# Tuning a helical minibinder against a DUF86 protein

A lone tyrosine stands near one end of a long, leucine-rich helical surface on a DUF86 domain-containing protein from Moorena. That surface is the binding site for a 74-residue minibinder.

The target sequence, which may be one domain of the protein: MPNRRNAVQTDIETLISIYQNLSKLEKYLRKSHVDQTVIDDIESAKNSVNHALDILHNYSDAIANIYQAPPPRSETF

The starting binder: MSRDRVIEALLTALRGLYKYISSGKAKDFLDDEVVDLLEEIVREAKKMASPRRYRELLDELEEGIRRYRRRRRS

Folding the sequences together gives this model.
């Protein structure tokens, strides 16, 4: 389980880095008067990264809840 | 999978930007920091790309960026 948790955390860190780099890139591109379609596509990519981060945070929370909460009888595997 | 959706959206944006850069439209106002960010995002996306098709497209984009930098320095 620690390796699985580390893999999820690594993916989260990678996605956060991508989001930050996309935001820096967008800032430079807006100064450069590039076509709006380029900027729109970057914003769409940022939205997709946020969606993936939300999913991975929920997955990480579910794993933590399994370890922390005592199992009810009806949830035995 | 959400990873696939991220890679698809990234490919759309990064290939569009690369086409814009390689067309010469950005010659006068893009600096090395923009190209560095583009290359870094491609490398990060490769870490997450599972299907071979996505990895091959990202490899092509990375090679295109390398060629662009080489041409600009000469």
């Amino acid at each position: 389980m620690p390796n699985r948790r580390n893999a999820v955390q690594t993916d989260i860190e990678t996605l956060i880095s991508i989001y930050q780099n996309l935001s820096k890139l967008e800032k430079y591109l807006r100064k450069s008067h590039v076509d709006q379609t380029v900027i729109d596509d970057i914003e769409s990519a940022k939205n997709s990264v946020n969606h993936a981060l939300d999913i991975l945070h929920n997955y990480s929370d579910a794993i933590a809840n399994i370890y922390q909460a005592p199992p009810p009888r009806s949830e035995t595997f | 999978m959400s990873r696939d959706r991220v890679i698809e959206a990234l490919l759309t944006a990064l290939r569009g930007l690369y086409k814009y850069i390689s067309s010469g439209k950005a010659k006068d106002f893009l600096d090395d920091e923009v190209v560095d960010l583009l290359e870094e995002i491609v490398r990060e996306a490769k870490k997450m790309a599972s299907p071979r098709r996505y990895r091959e497209l990202l490899d092509e984009l990375e090679e295109g960026i390398r060629r662009y930098r080489r041409r600009r320095r000469s």

The binder's first two helices lie along the site, with helix 2 resting against that tyrosine, the target's Tyr28. Each candidate is a mutation of the baseline, meaning the best design so far, and is compared with it. Every structure and binding change here is computed by a model, not measured.

## 1. E44K

The binder's Glu44, on helix 2, hydrogen-bonds to the target's Ser17 and Asn21 and rests against Ser17 and Ile18. How would E44K change the interaction?

It would weaken it greatly, the model predicts. No reliable bound arrangement emerges, so there are no new contacts to inspect. Lysine's side chain cannot accept hydrogen bonds as glutamate's does, which probably makes it a poor partner for this polar patch.

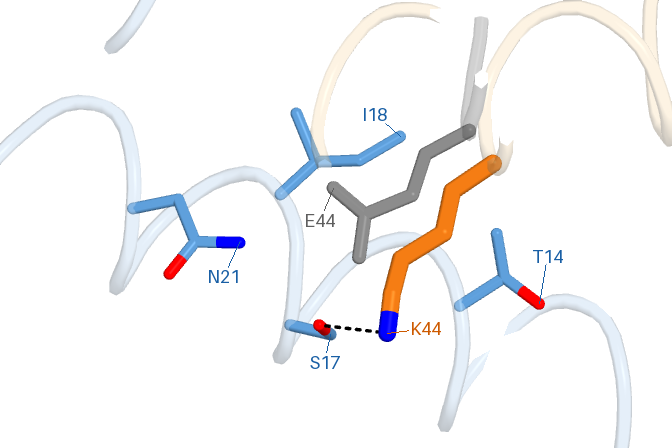
E44K, with the old side chain in gray, the new one in orange, and the target's Thr14, Ser17, Ile18 and Asn21 in blue. These views use one predicted model apiece and draw its polar contacts as dashes; a bond that most other predictions lack is treated as absent in the text.

## 2. L10W

On helix 1, the binder's Leu10 nestles against the target's Ile18 and Leu22. Does L10W improve affinity?

No, predicted affinity drops sharply, and the model cannot place the binder with confidence. Tryptophan is hydrophobic, but its double ring is likely too bulky for the space between these helices.

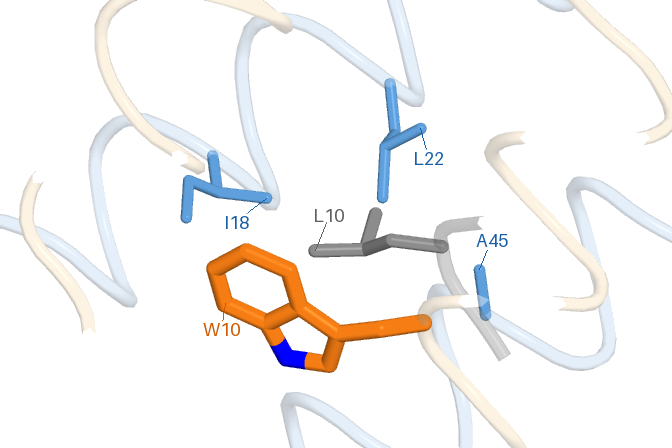
L10W laid onto the earlier design's pose, with the target's Ile18, Leu22 and Ala45.

## 3. L10V

L10V puts a shorter, branched side chain where the same leucine meets the target's Ile18 and Leu22. Does binding become more favorable or less?

Computed favorability is about the same. Val10 only grazes the target's Ile18, Ala45 and Val49, suggesting that the position tolerates a little empty space better than extra bulk. Leucine stays.

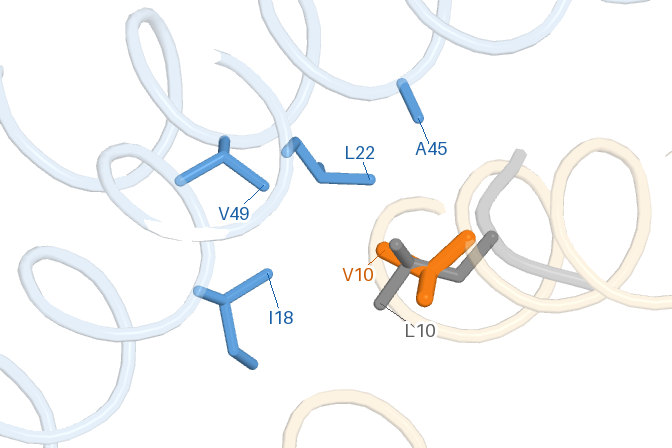
L10V among the target's Ile18, Leu22, Ala45 and Val49.

## 4. E44H

E44H replaces the binder glutamate that hydrogen-bonds to the target's Ser17 and Asn21. What would that do to the interaction?

The predicted interaction is far weaker. His44 still leans on the target's Ser17 and Ile18, but the hydrogen bonds vanish, as does one from the binder's Phe29 backbone to the target's Ser32. Together with the lysine result, this suggests that glutamate's polar bonds matter more than simply filling the space.

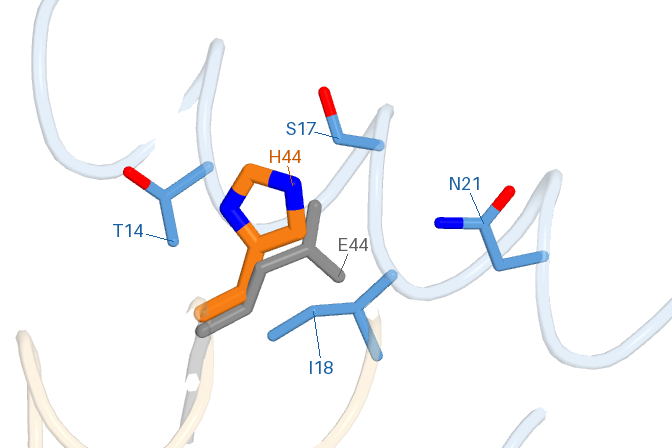
E44H beside the target's Thr14, Ser17, Ile18 and Asn21.

## 5. L30D

The binder's Leu30, in the loop between helices 1 and 2, just brushes the target's Leu29 and Ser32. Is affinity higher with L30D?

Yes, predicted affinity improves, and L30D joins the baseline. Asp30 has no lasting contact with the target. The binder's Val34 gains packing against the target's Leu29, while the backbone bond from binder Phe29 to target Ser32 is lost. Aspartate may suit the loop better and help seat helix 2, though the contacts don't establish that.

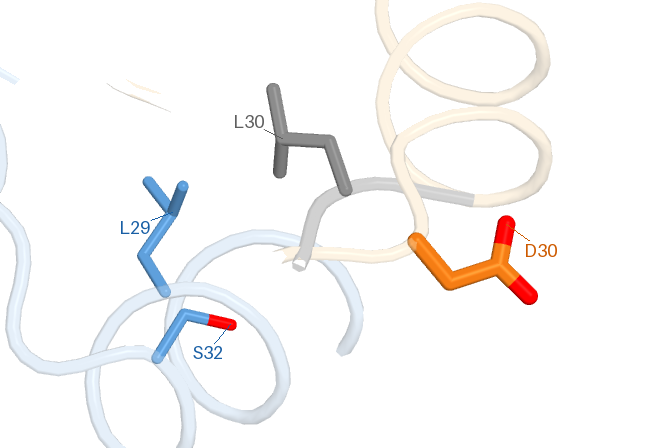
L30D near the target's Leu29 and Ser32.

## 6. I41L

Midway along helix 2, the binder's Ile41 lies against the target's Asn21 and Leu22. How does I41L affect the favorability of binding?

In the model it is essentially unaffected. Leu41 keeps both contacts and also reaches the target's Ile18. The two isomers seem to fill this space comparably, and isoleucine stays.

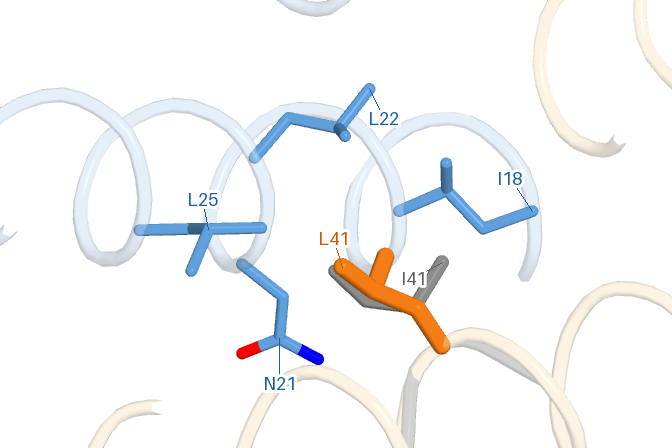
I41L with the target's Ile18, Asn21, Leu22 and Leu25.

## 7. A45L

One turn further along, the binder's Ala45 only just reaches the target's Ile18. How would A45L alter the interaction?

It likely wouldn't, according to the prediction, so alanine remains. Leu45 does settle against Ile18, but helix 1 contacts shuffle: the target's Val49 trades the binder's Val6 for Leu10, and binder Ala9 loses its contact with the target's own Ala45. Gains and losses may cancel.

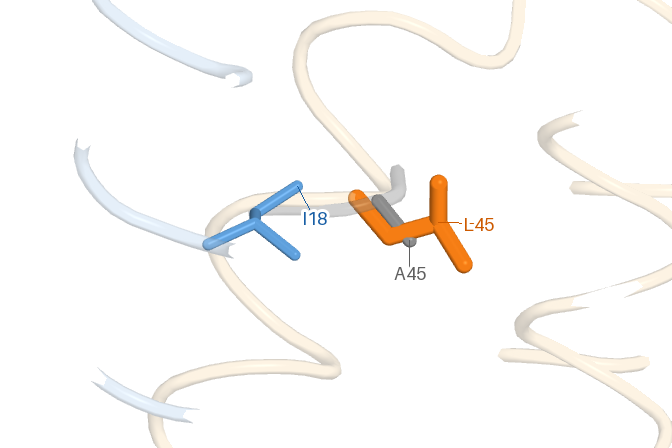
A45L next to the target's Ile18.

## 8. K25A

The binder's loop residue Lys25 makes glancing contact with the target's Asp35. Does K25A raise affinity?

No, predicted affinity is steady, and the baseline stands. Ala25 has no persistent target contact. Opposite charges that meet so loosely probably contribute little.

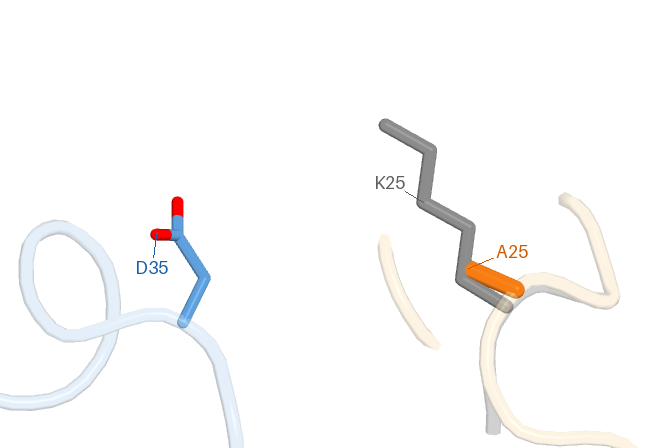
K25A with the target's Asp35.

## 9. M1S

Met1, at the binder's N-terminus, has no stable contact with the target. What does M1S do to the favorability of binding?

Computed favorability rises substantially, and M1S is carried forward alongside L30D. Ser1 itself only skims the target's C-terminal Glu75, Thr76 and Phe77. Its neighbor Ser2, however, now hydrogen-bonds through its backbone to Glu75 and to the backbone of Thr76, and through its side chain to that same backbone.

A smaller first residue plausibly lets the target's tail settle against the start of helix 1. That appears to outweigh losing binder Tyr20's contact with target Val38 and binder Glu40's hydrogen bond to target Asn21.

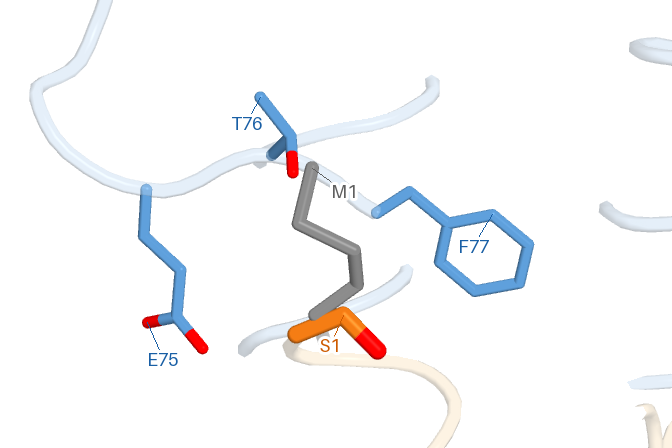
M1S beside the target's Glu75, Thr76 and Phe77.

## 10. L10N

L10N puts a polar amide where the binder's Leu10 meets the target's Ile18 and Leu22. Does affinity benefit?

No, modelled affinity falls steeply. The binder shifts, Asn10 makes only faint contact with the target's Leu15 and Val49, and binder Ser2 loses both its packing against target Ala52 and its backbone bonds to the tail. Since the smaller valine is tolerated, the likely problem is polarity in a greasy patch.

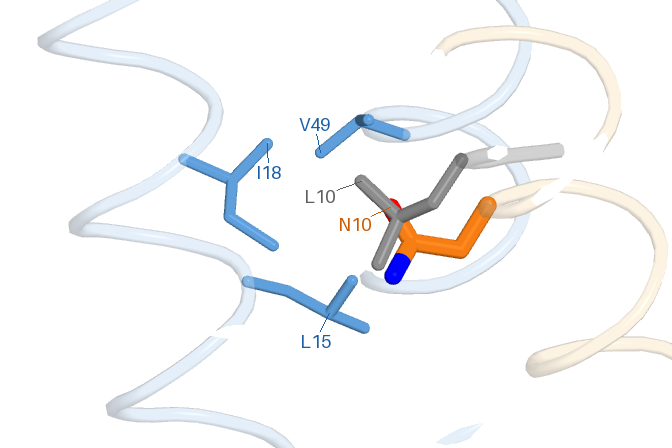
L10N, with the old binder laid onto the new pose, near the target's Leu15, Ile18 and Val49.

## 11. A26V

The binder's Ala26 sits in the loop without a regular partner on the target. How would A26V change the interaction?

The model expects little change. Val26 doesn't engage the target either, so its extra carbons presumably have nothing to cover. Alanine stays.

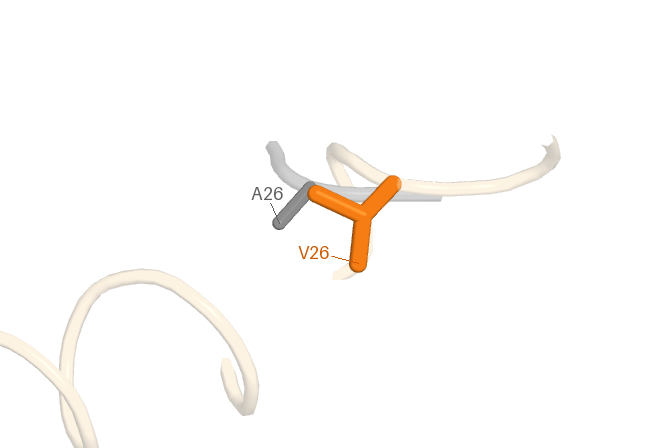
A26V, with no target residue close enough to draw.

## 12. R3E

Early in helix 1, the binder's Arg3 forms a salt bridge with the target's Asp11 and lies against its Phe77. Does R3E improve affinity?

No, predicted affinity drops. Glu3 puts a negative charge near the negative Asp11, and the binder's Ser2 loses its hydrogen bonds to the target's Glu75 and Thr76. Repulsion probably unsettles this end of the interface.

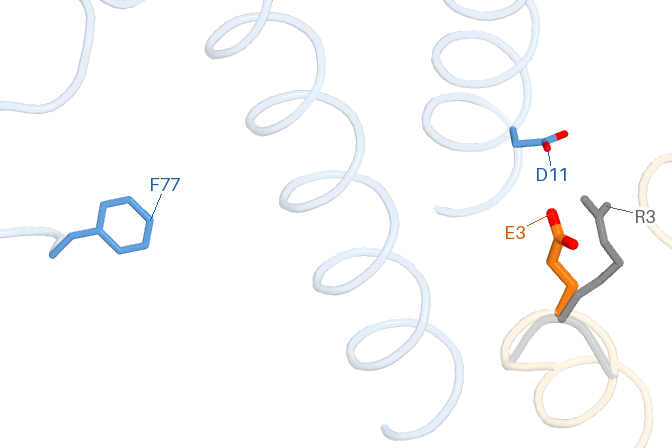
R3E with the target's Asp11 and Phe77.

## 13. S2A

The binder's Ser2 touches the target's Ala52, Glu75 and Phe77, and bonds to the tail through both backbone and side chain. How is the favorability of binding affected by S2A?

It is computed to be about the same, so serine is kept. Ala2 retains the packing and the backbone bonds, losing only the hydroxyl's bond to the target's Thr76. The hold on the tail therefore seems not to need that hydroxyl.

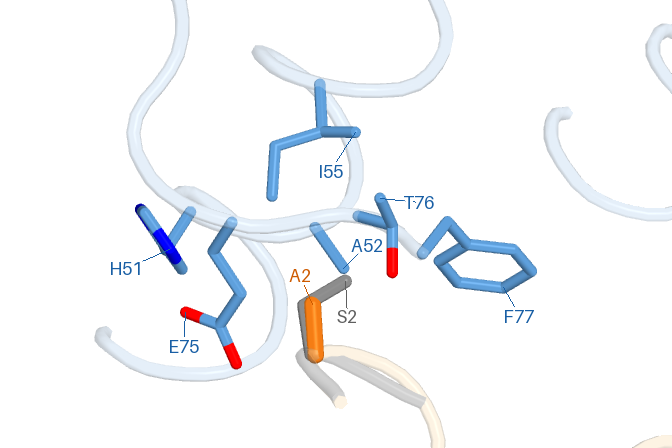
S2A among the target's His51, Ala52, Ile55, Glu75, Thr76 and Phe77.

## 14. F29E

In the loop, the binder's Phe29 rests on the target's Leu29 and Ser32. What would F29E do to the interaction?

Very little, by the prediction, and the baseline is unchanged. Glu29 makes no sustained target contact. Either the ring's packing is worth little or a polar loop residue compensates, and the contacts can't say which.

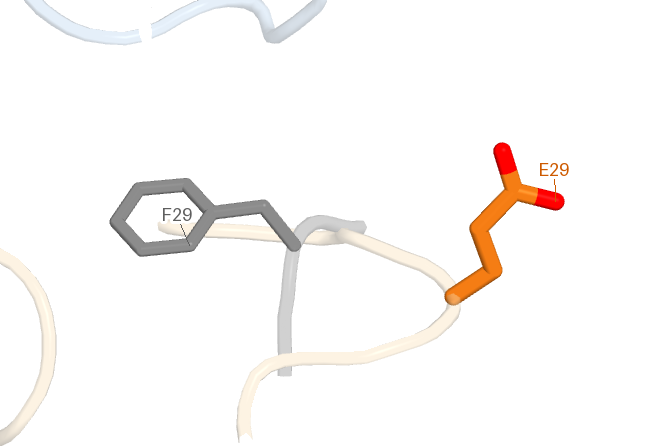
F29E, with the old binder laid onto the new pose and no target residue near enough to draw.

## 15. R52P

The binder's Arg52, on helix 3, has no consistent contact with the target. Is affinity any better with R52P?

No, modelled affinity holds level, and arginine stays. Pro52 also keeps clear of the target. Proline often disrupts helices, but is probably tolerated here because it falls near the start of one.

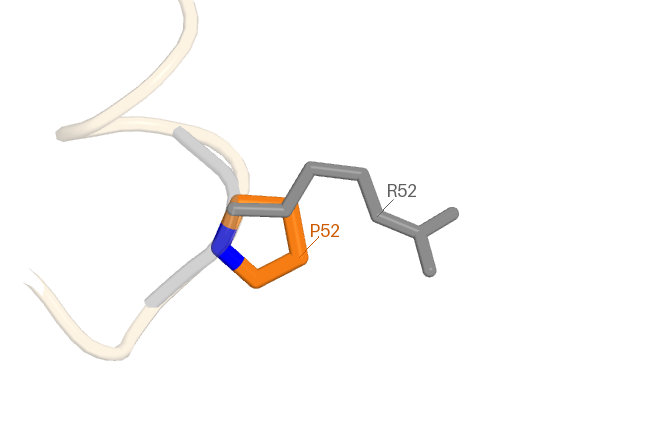
R52P, with no target residue within drawing distance.

## 16. I41V

I41V trims a carbon from the binder isoleucine that meets the target's Asn21 and Leu22. Does binding become more favorable or less?

Neither, in the model, so isoleucine remains. Val41 keeps Asn21 but lets go of Leu22, while the binder's Thr12 gains contact with the target's Asp41. With leucine also tolerated, this position appears flexible about aliphatic shape.

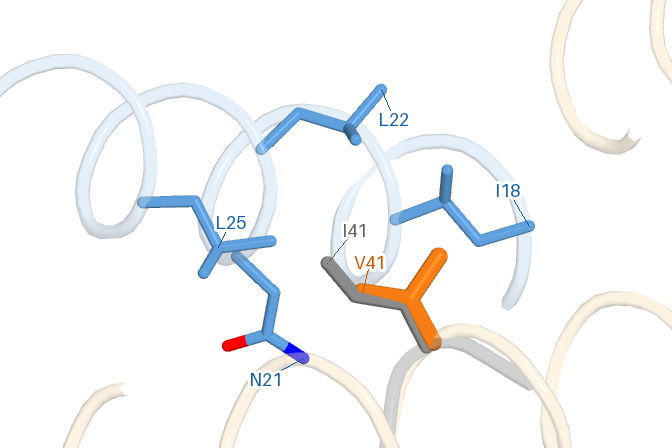
I41V with the target's Ile18, Asn21, Leu22 and Leu25.

## 17. T12S

In the baseline, the binder's Thr12 on helix 1 only grazes the target's Asp41. How would T12S change the interaction?

It is predicted to stay much the same, and threonine is retained. Ser12 touches Asp41 just as lightly, and the binder's Tyr20 picks up the target's Val38. Threonine's methyl group seems to add little.

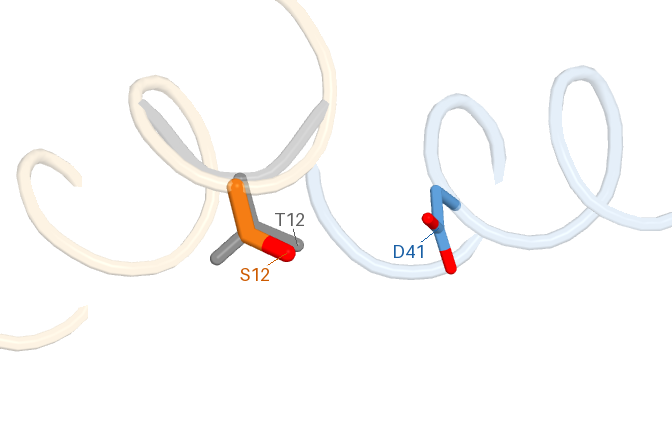
T12S near the target's Asp41.

## 18. L17S

The binder's Leu17, on helix 1, sits in a hydrophobic cluster with the target's Leu25, Leu29 and Val38. Does L17S improve affinity?

No, but predicted affinity holds steady. Leucine stays in the baseline. Ser17 merely brushes those residues and the target's Ile42, and binder Val34 loses target Leu25. Meanwhile, binder Tyr20 gains packing with target Leu29 and a hydrogen bond to target Ser32, and binder Thr12 meets target Asp41. This rearrangement may offset the missing leucine.

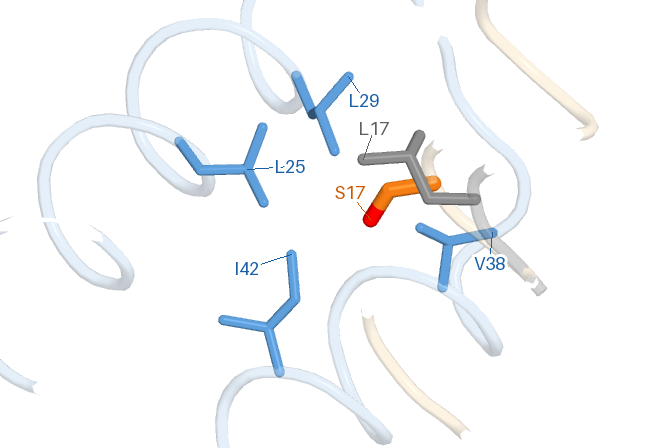
L17S among the target's Leu25, Leu29, Val38 and Ile42.

## 19. E33P

Near the start of helix 2, the binder's Glu33 leans on the target's Tyr28. How does E33P affect the favorability of binding?

Computed favorability hardly moves, so the mutation is not adopted. Pro33 still meets Tyr28, although binder Phe29 loses contact with target Leu29. Proline often fits a helix's first turn, and its ring can apparently supply similar packing.

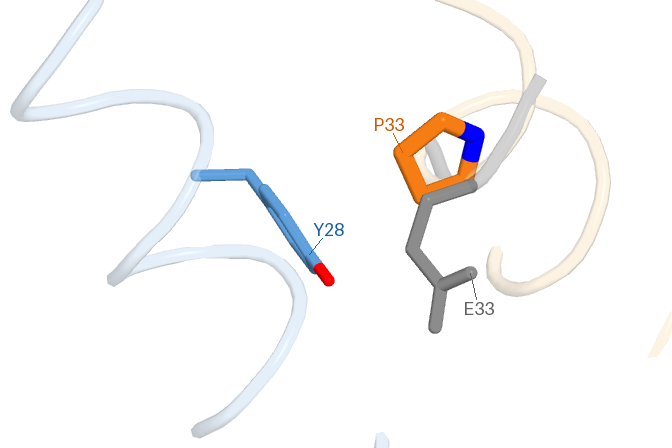
E33P beside the target's Tyr28.

## What this target wants

The best design is the starting binder with M1S+L30D, and its predicted binding is far better than the original's.

Its sequence: SSRDRVIEALLTALRGLYKYISSGKAKDFDDDEVVDLLEEIVREAKKMASPRRYRELLDELEEGIRRYRRRRRS

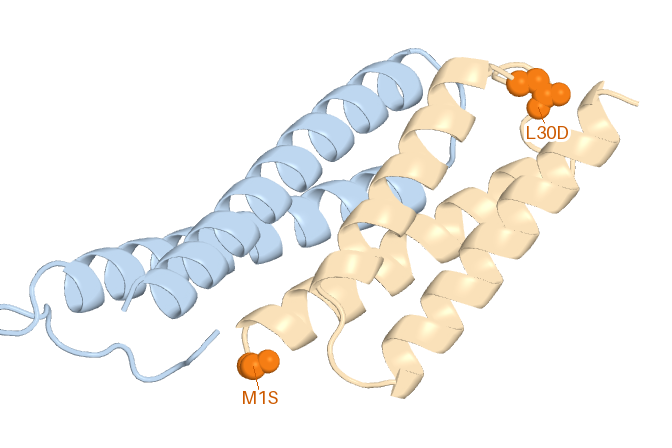
The final complex, with the target in pale blue, the binder in pale orange, and the side chains changed by M1S+L30D as orange spheres.

The predictions favor a hydrophobic face spread over two helices. The binder's Val6, Ala9, Leu10, Ala13 and Leu17 on helix 1, with Val34, Leu37, Ile41 and Met48 on helix 2, cover the target's nonpolar strip. Binder position 10 is selective, calling for a medium aliphatic side chain such as leucine or valine. Position 41 accepts isoleucine, leucine or valine, and position 17 tolerates even serine.

Around that face, the model favors specific polar partners: glutamate at binder position 44 for the target's Ser17 and Asn21, and arginine at position 3 for the target's Asp11. It prefers serine to methionine at position 1, apparently because the backbone of residue 2, whether serine or alanine, can then bond to the target's tail. In the binder's loop it prefers aspartate to leucine at position 30, while the other loop mutations tried make little difference.

The predictions argue against a very bulky or polar residue at binder position 10, lysine or histidine at position 44, and a negative charge facing the target's Asp11.